# Nanobody design against a phage DnaB-like helicase

The target was a DnaB-like replicative helicase from an unclassified Caudoviricetes phage, possibly a single domain of the protein.

Target sequence: MENRNLSNLNPVRSVYTVIGSICQDTELLRHNDCQLKPEDFMQSLHRIVFKAINNIVFNASGDRVTNITAIDIDNYLSSYPTQYKVWNEQKGYDYIQNCLEHANKETFWQSYDLLKKCLY

Starting nanobody: QVQLQESGGGLVQAGGSLRLSCAASGSPLSTKSVGWYRQAPGKEREFVAAISRQGRTLYADSVKGRFTISRDNAKNTVYLQMNSLKPEDTAVYYCAVIIFVTNRAGYWGQGTQVTVSS

The site combined a helical surface, including Ile56, Ile71, Asp72, Asp74, Asn75, Ser78, Tyr84 and Tyr93, with a loop carrying Asp63, Val65, Asn67 and Thr69. The starting binder reached it mainly through CDR2 and CDR3. Numbering is sequential along each chain and follows no antibody scheme.

All structures were predicted, and every binding outcome was computed from them rather than measured.

## Step 1: F100D

With Asp replacing Phe100 in CDR3, the nanobody was predicted to bind far worse. The ring had rested against the target's Ile56, Val65 and Asp72, and the variant could not be placed reliably. Losing hydrophobic cover while bringing a negative charge near Asp72 was the likely cost.

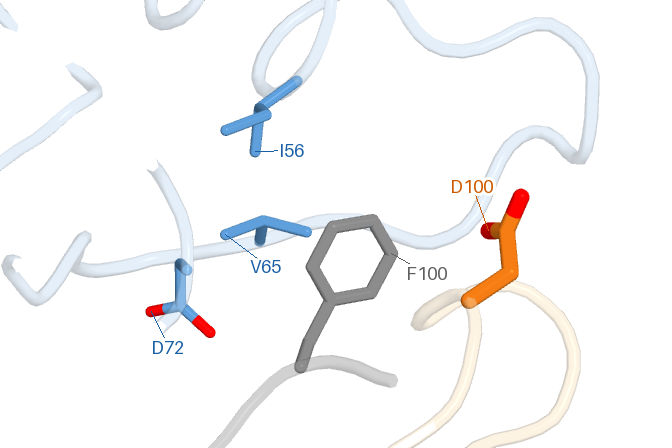
F100D laid onto the earlier pose, with the old side chain gray, the new one orange and target Ile56, Val65 and Asp72 blue. Here and below, any dashes link polar atoms that lie close in one sampled model; the text follows the consensus of the predictions, so the two can differ.

## Step 2: R53D

Reversing the charge of Arg53 in CDR2 also made predicted binding far worse. The arginine had hydrogen-bonded to target Ser78, whereas Asp yielded no dependable complex. A short carboxylate may have been a poor substitute for a long hydrogen-bond donor at a site that already held several acids.

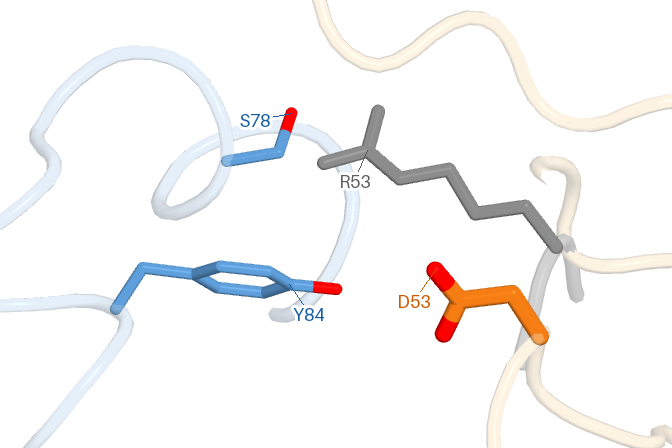
R53D beside target Ser78 and Tyr84.

## Step 3: S33D

The CDR1 variant S33D was predicted to bind far worse. Ser33 had formed a hydrogen bond with target Asn75, and with Asp the binding arrangement became uncertain. The added charge may have been hard to accommodate so close to the helix.

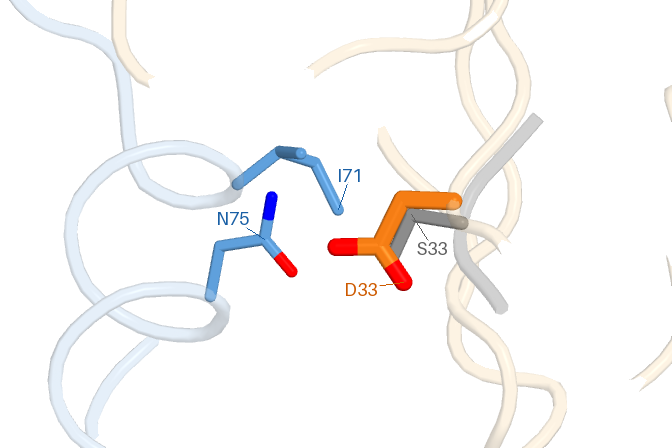
S33D with target Ile71 and Asn75.

## Step 4: I98D

Changing Ile98 in CDR3 to Asp gave far worse predicted binding. The isoleucine had only grazed target Asn75, yet the variant lacked a reliable pose. So slight a contact could not explain the loss, and the nonpolar side chain may instead have supported the shape of CDR3. The starting design remained the parent sequence.

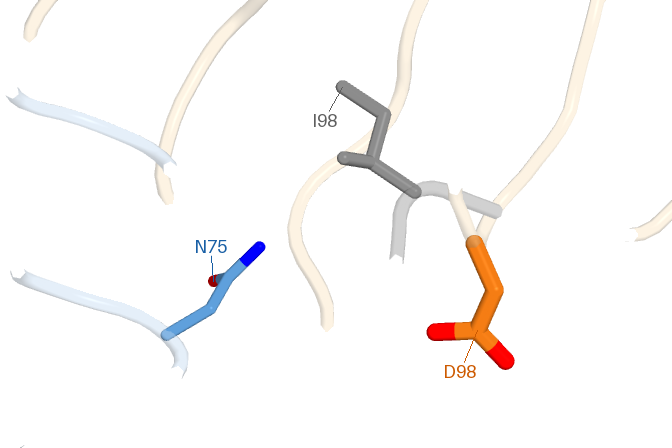
I98D laid onto the earlier pose, near target Asn75.

## Step 5: R56M

Met in place of Arg56 in CDR2 was predicted to bind better. Arg had leaned on target Tyr93, while Met also reached Ala70, Ile71 and Asp74. A flexible, uncharged side chain plausibly suited this partly nonpolar patch better than a guanidinium group, which is costly to remove from water. R56M entered the parent sequence.

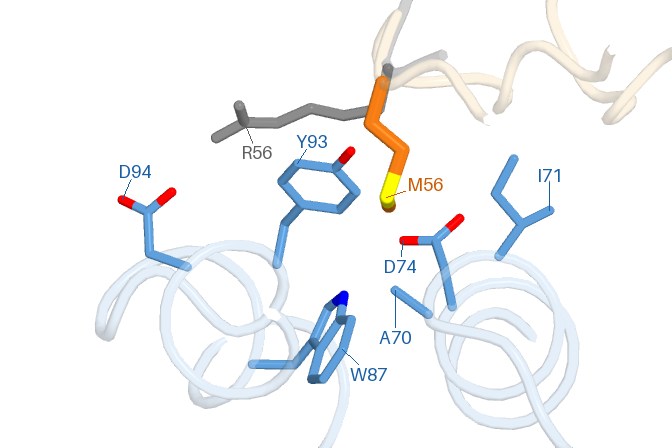
R56M among target Ala70, Ile71, Asp74 and Tyr93.

## Step 6: I99W

Predicted binding became far worse when Ile99 in CDR3 was enlarged to Trp, and the change was dropped. Ile had lain just within reach of target Asp72 and Asn75, and no convincing complex emerged with Trp. The indole may have been too bulky for the loop or the space beside it.

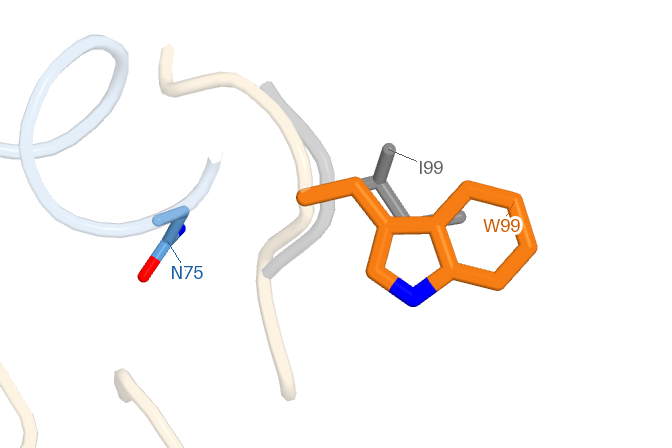
I99W next to target Asn75.

## Step 7: S33A/F100Y

Together, Ala33 in CDR1 and Tyr100 in CDR3 were predicted to bind far better, and both joined the parent sequence. Ala gave up the serine's hydrogen bond to target Asn75 and only brushed Ile71 and Asn75. Phe100 had by then been lying against target Ile56, Ala60 and Asp72, whereas Tyr settled on Ile56 and Val65.

Tyrosine kept a ring on these hydrophobic residues while adding a hydroxyl that may have suited their polar surroundings. The contacts did not account for the size of the gain, however, and neither change could be credited alone.

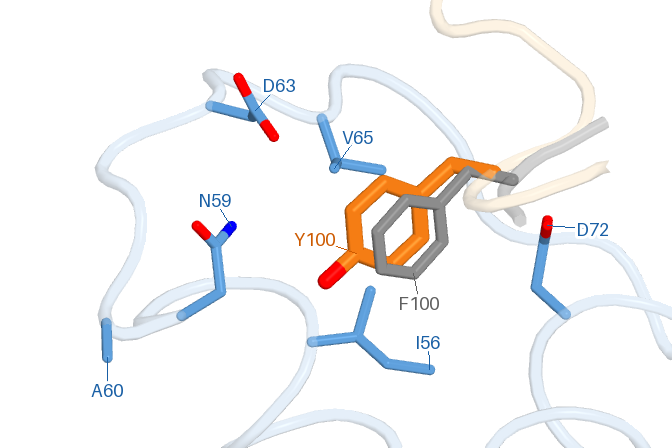
F100Y with target Ile56, Ala60, Asp63, Val65 and Asp72.

## Step 8: I98Q

Gln at binder position 98 was predicted to bind far worse and was not kept. In the parent sequence, Ile98 hydrogen-bonded to target Asn75 through its backbone, while the variant had no well-defined placement. Since a neutral amide fared as poorly as Asp, the position probably needed a hydrophobic side chain to hold that backbone in place.

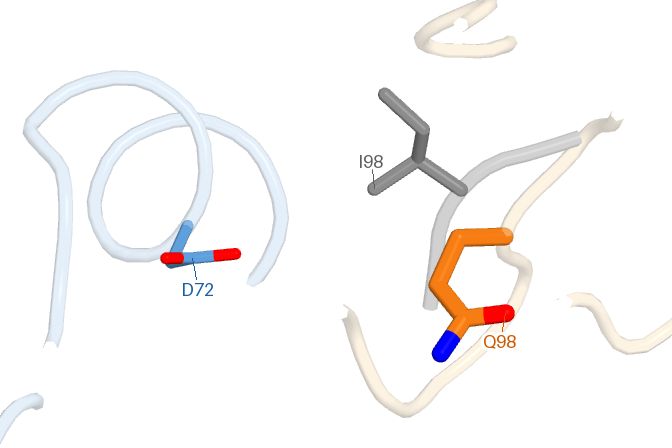
I98Q laid onto the earlier pose, with target Asp72.

## Step 9: N103S

Shortening Asn103 in CDR3 to Ser improved predicted binding. Asn had made only glancing contact with target Asp63, whereas Ser sat against Val65. The smaller residue probably let this part of CDR3 fit more closely to the target loop. N103S was carried forward in the parent sequence.

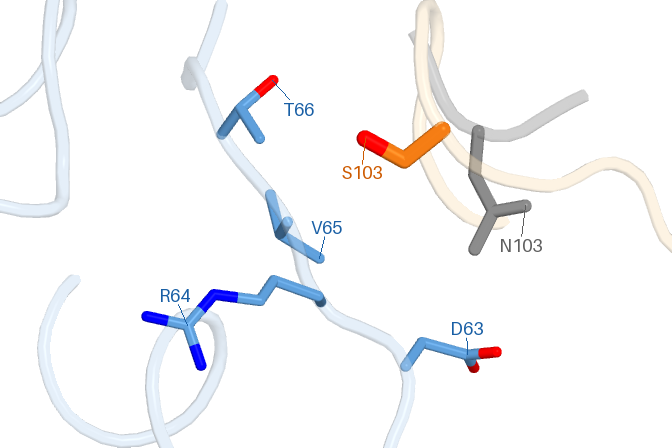
N103S beside target Asp63, Arg64, Val65 and Thr66.

## Step 10: L58F

The nanobody was predicted to bind worse with Phe replacing Leu58 in CDR2. Both side chains met target Thr69, but binder Thr102 lost its packing against target Asn67. The larger, rigid ring may have disturbed the fit of CDR3 without gaining a partner of its own. Leu was retained.

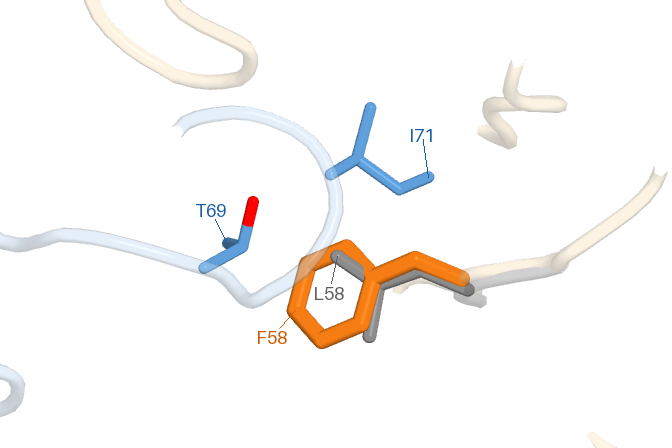
L58F with target Thr69 and Ile71.

## Step 11: L29I

Swapping Leu29 in CDR1 for Ile left predicted binding about the same. Neither residue made a consistent contact with the target, so a conservative exchange had little to alter. The parent sequence kept Leu.

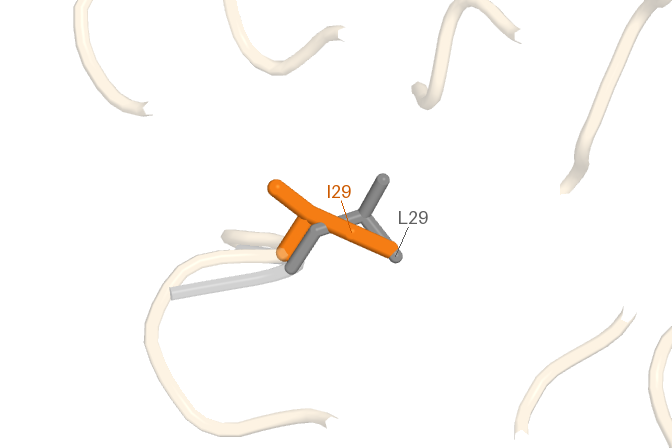
L29I, with no target residue close enough to be drawn.

## Step 12: R53S/M56R

Placing Ser at position 53 and restoring Arg at 56 gave a binder predicted to bind worse. Arg53 had both packed against and hydrogen-bonded to target Ser78, which Ser53 scarcely reached. Arg56 kept the methionine's contact with target Tyr93 and added a hydrogen bond to Asn88.

Nearby, binder Ser52 traded packing on target Ile71 for a hydrogen bond to Asp74, and binder Leu58 picked up Ile71. Binder Gln54 lost its bonds to target Asp74 and Tyr84. The new contacts apparently did not repay the losses, in keeping with the earlier preference for Met56. Neither change was adopted.

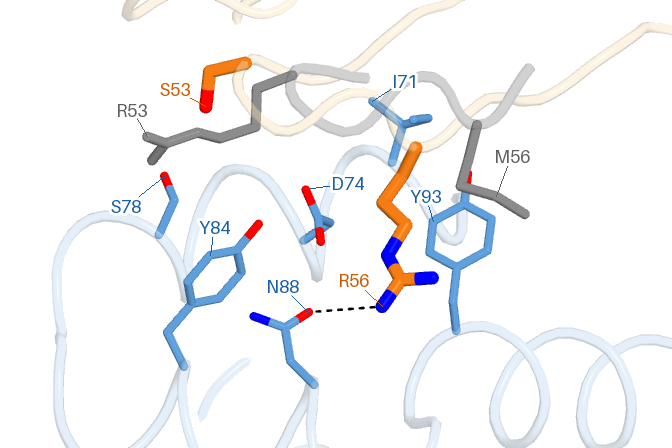
R53S/M56R with target Asp74, Ser78, Tyr84, Asn88 and Tyr93.

## Step 13: Y100V

Reducing Tyr100 to Val worsened predicted binding, so Tyr stayed. The ring had spanned target Ile56, Asp63 and Val65, while Val reached only Val65. Binder Val101 also came away from target Thr69, binder Ser103 left target Val65, and binder Arg104 lost its salt bridge to target Asp63. A large ring here seemed to help seat the neighbouring CDR3 residues.

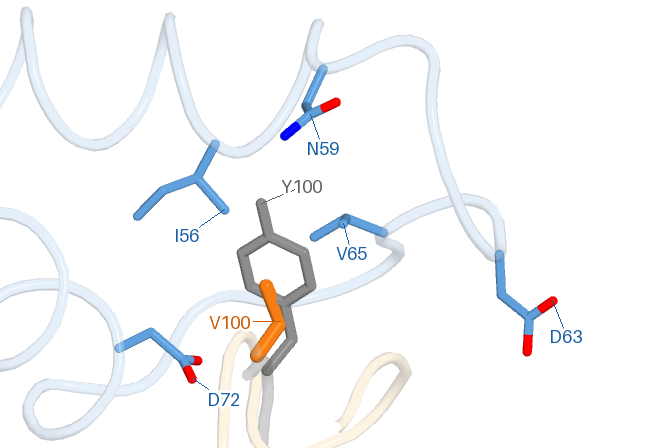
Y100V facing target Ile56, Asp63 and Val65.

## Step 14: R53Y/Y100F

A variant with Tyr53 in CDR2 and Phe100 in CDR3 was predicted to bind far worse and was set aside. Tyr53 lay against target Ser78 and Tyr84 but lacked the arginine's hydrogen bond. Phe100 kept the tyrosine's contacts with target Ile56, Asp63 and Val65 and added Asn59.

Losing the charge and hydrogen bond of Arg53 would fit the other results at that position, but the missing hydroxyl at 100 may also have mattered. The pair could not be separated.

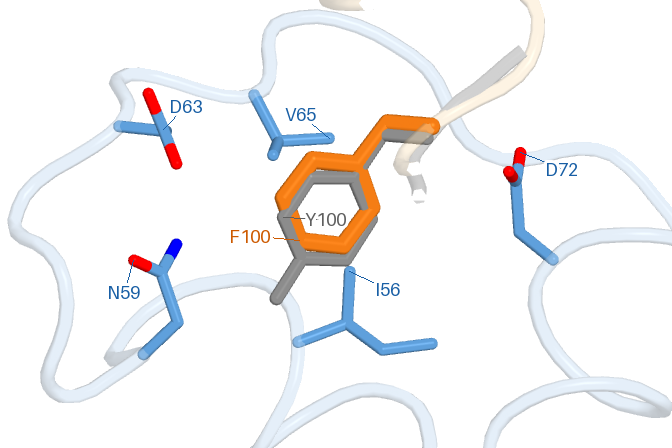
Y100F with target Ile56, Asn59, Asp63 and Val65.

## Step 15: V101T/R104S

The CDR3 pair V101T/R104S was predicted to bind worse. Val101 had covered target Thr69, Ile71 and Asp72, with a backbone hydrogen bond to Asp72. Thr touched Val65 and Asp72 without that bond. Ser104 hardly reached target Asp63, the salt-bridge partner of Arg104.

Binder Thr102 left target Asn67 for Ile71 and took over the backbone bond to Asp72. Binder Tyr100 lost contact with target Asp63 but hydrogen-bonded to the backbone of Ile56. Either the added polarity at 101 or the lost charge pair could have been responsible, and both changes were discarded.

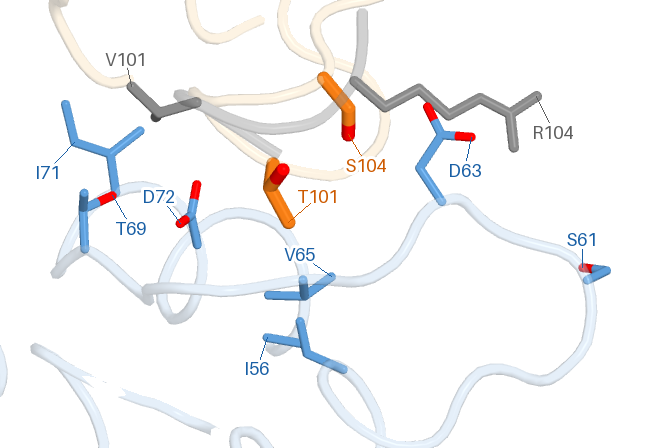
V101T/R104S among target Asp63, Val65, Thr69, Ile71 and Asp72.

## Step 16: A33P

Pro in place of Ala33 made no appreciable difference to predicted binding. Where Ala had skimmed target Ile71 and Asn75, Pro pressed against Asn75, but binder Ile98 lost its backbone hydrogen bond to that residue. The two effects may have cancelled. Ala remained in the parent sequence.

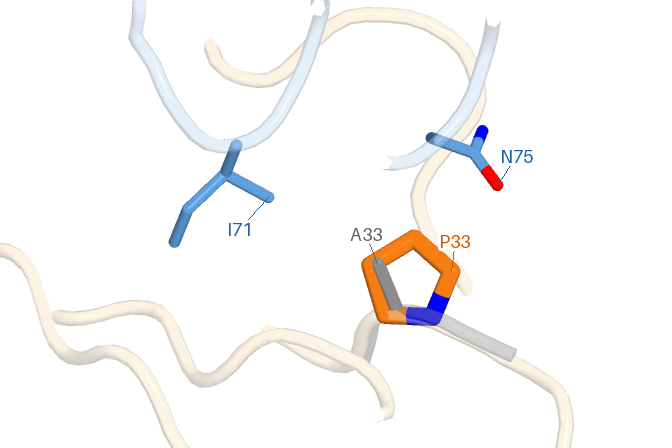
A33P beside target Ile71 and Asn75.

## Step 17: Q54Y/I99H

With Tyr54 in CDR2 and His99 in CDR3, the nanobody was predicted to bind far worse. Gln54 had hydrogen-bonded to target Asp74, Tyr84 and Asn88, whereas Tyr simply rested on Ser78 and Tyr84. His99, like Ile, made only marginal contact with target Asp72 and Asn75.

The pose shifted. Binder Ser52 gained a hydrogen bond to target Asp74, and binder Leu58 met target Ile71. The binder lost the packing of Arg53 on Ser78, that of Tyr100 on Asp63, and the Ile98 backbone bond to Asn75. Removing the glutamine's polar network was a plausible cause, though position 99 had also been sensitive on its own. Neither change was kept.

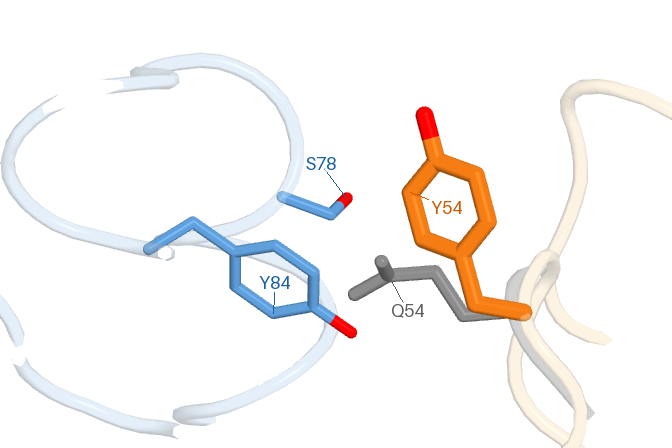
Q54Y with target Ser78 and Tyr84, the old binder laid onto the new pose.

## The resulting design: S33A/R56M/F100Y/N103S

The best design was the parent sequence established in step 9. It was predicted to bind far better than the starting nanobody, with a confidently modelled interface.

Final sequence: QVQLQESGGGLVQAGGSLRLSCAASGSPLSTKAVGWYRQAPGKEREFVAAISRQGMTLYADSVKGRFTISRDNAKNTVYLQMNSLKPEDTAVYYCAVIIYVTSRAGYWGQGTQVTVSS

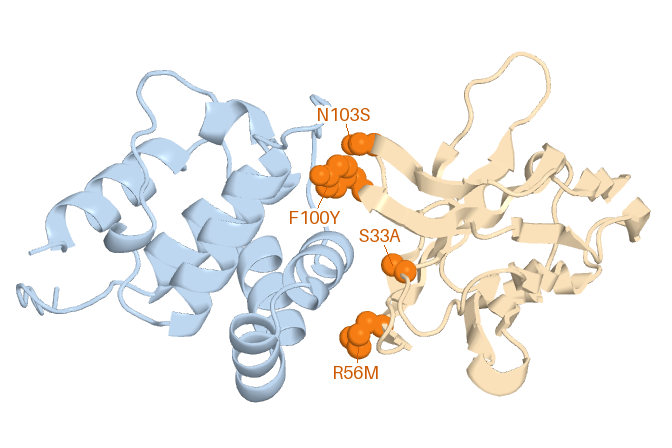
The whole final complex, with the target pale blue, the binder pale orange and the side chains that differ from the start as orange spheres.

## What this target wants from a binder

In CDR3, the predictions favored an aromatic residue at 100, Tyr in the best design, over target Ile56, Asp63 and Val65, and a small Ser103 against Val65. Nonpolar Val101 on target Thr69, Ile71 and Asp72 and positive Arg104 opposite Asp63 were preferred, though tested only as a pair. Binder Thr102 added a hydrogen bond to target Asn67.

In CDR2, they favored a long hydrogen-bond donor, Arg53, at target Ser78, uncharged Met56 on target Tyr93, and Leu rather than Phe at 58. The amide of binder Gln54 linked target Asp74, Tyr84 and Asn88, although its contribution was never isolated. In CDR1, position 33 accepted Ala or Pro and needed no side-chain hydrogen bond.

The predictions argued against Asp at binder positions 33, 53, 98 and 100, polar replacements for Ile98, and a bulky ring in place of Ile99. Both isoleucines were best left alone, even though their side chains made little contact with the target.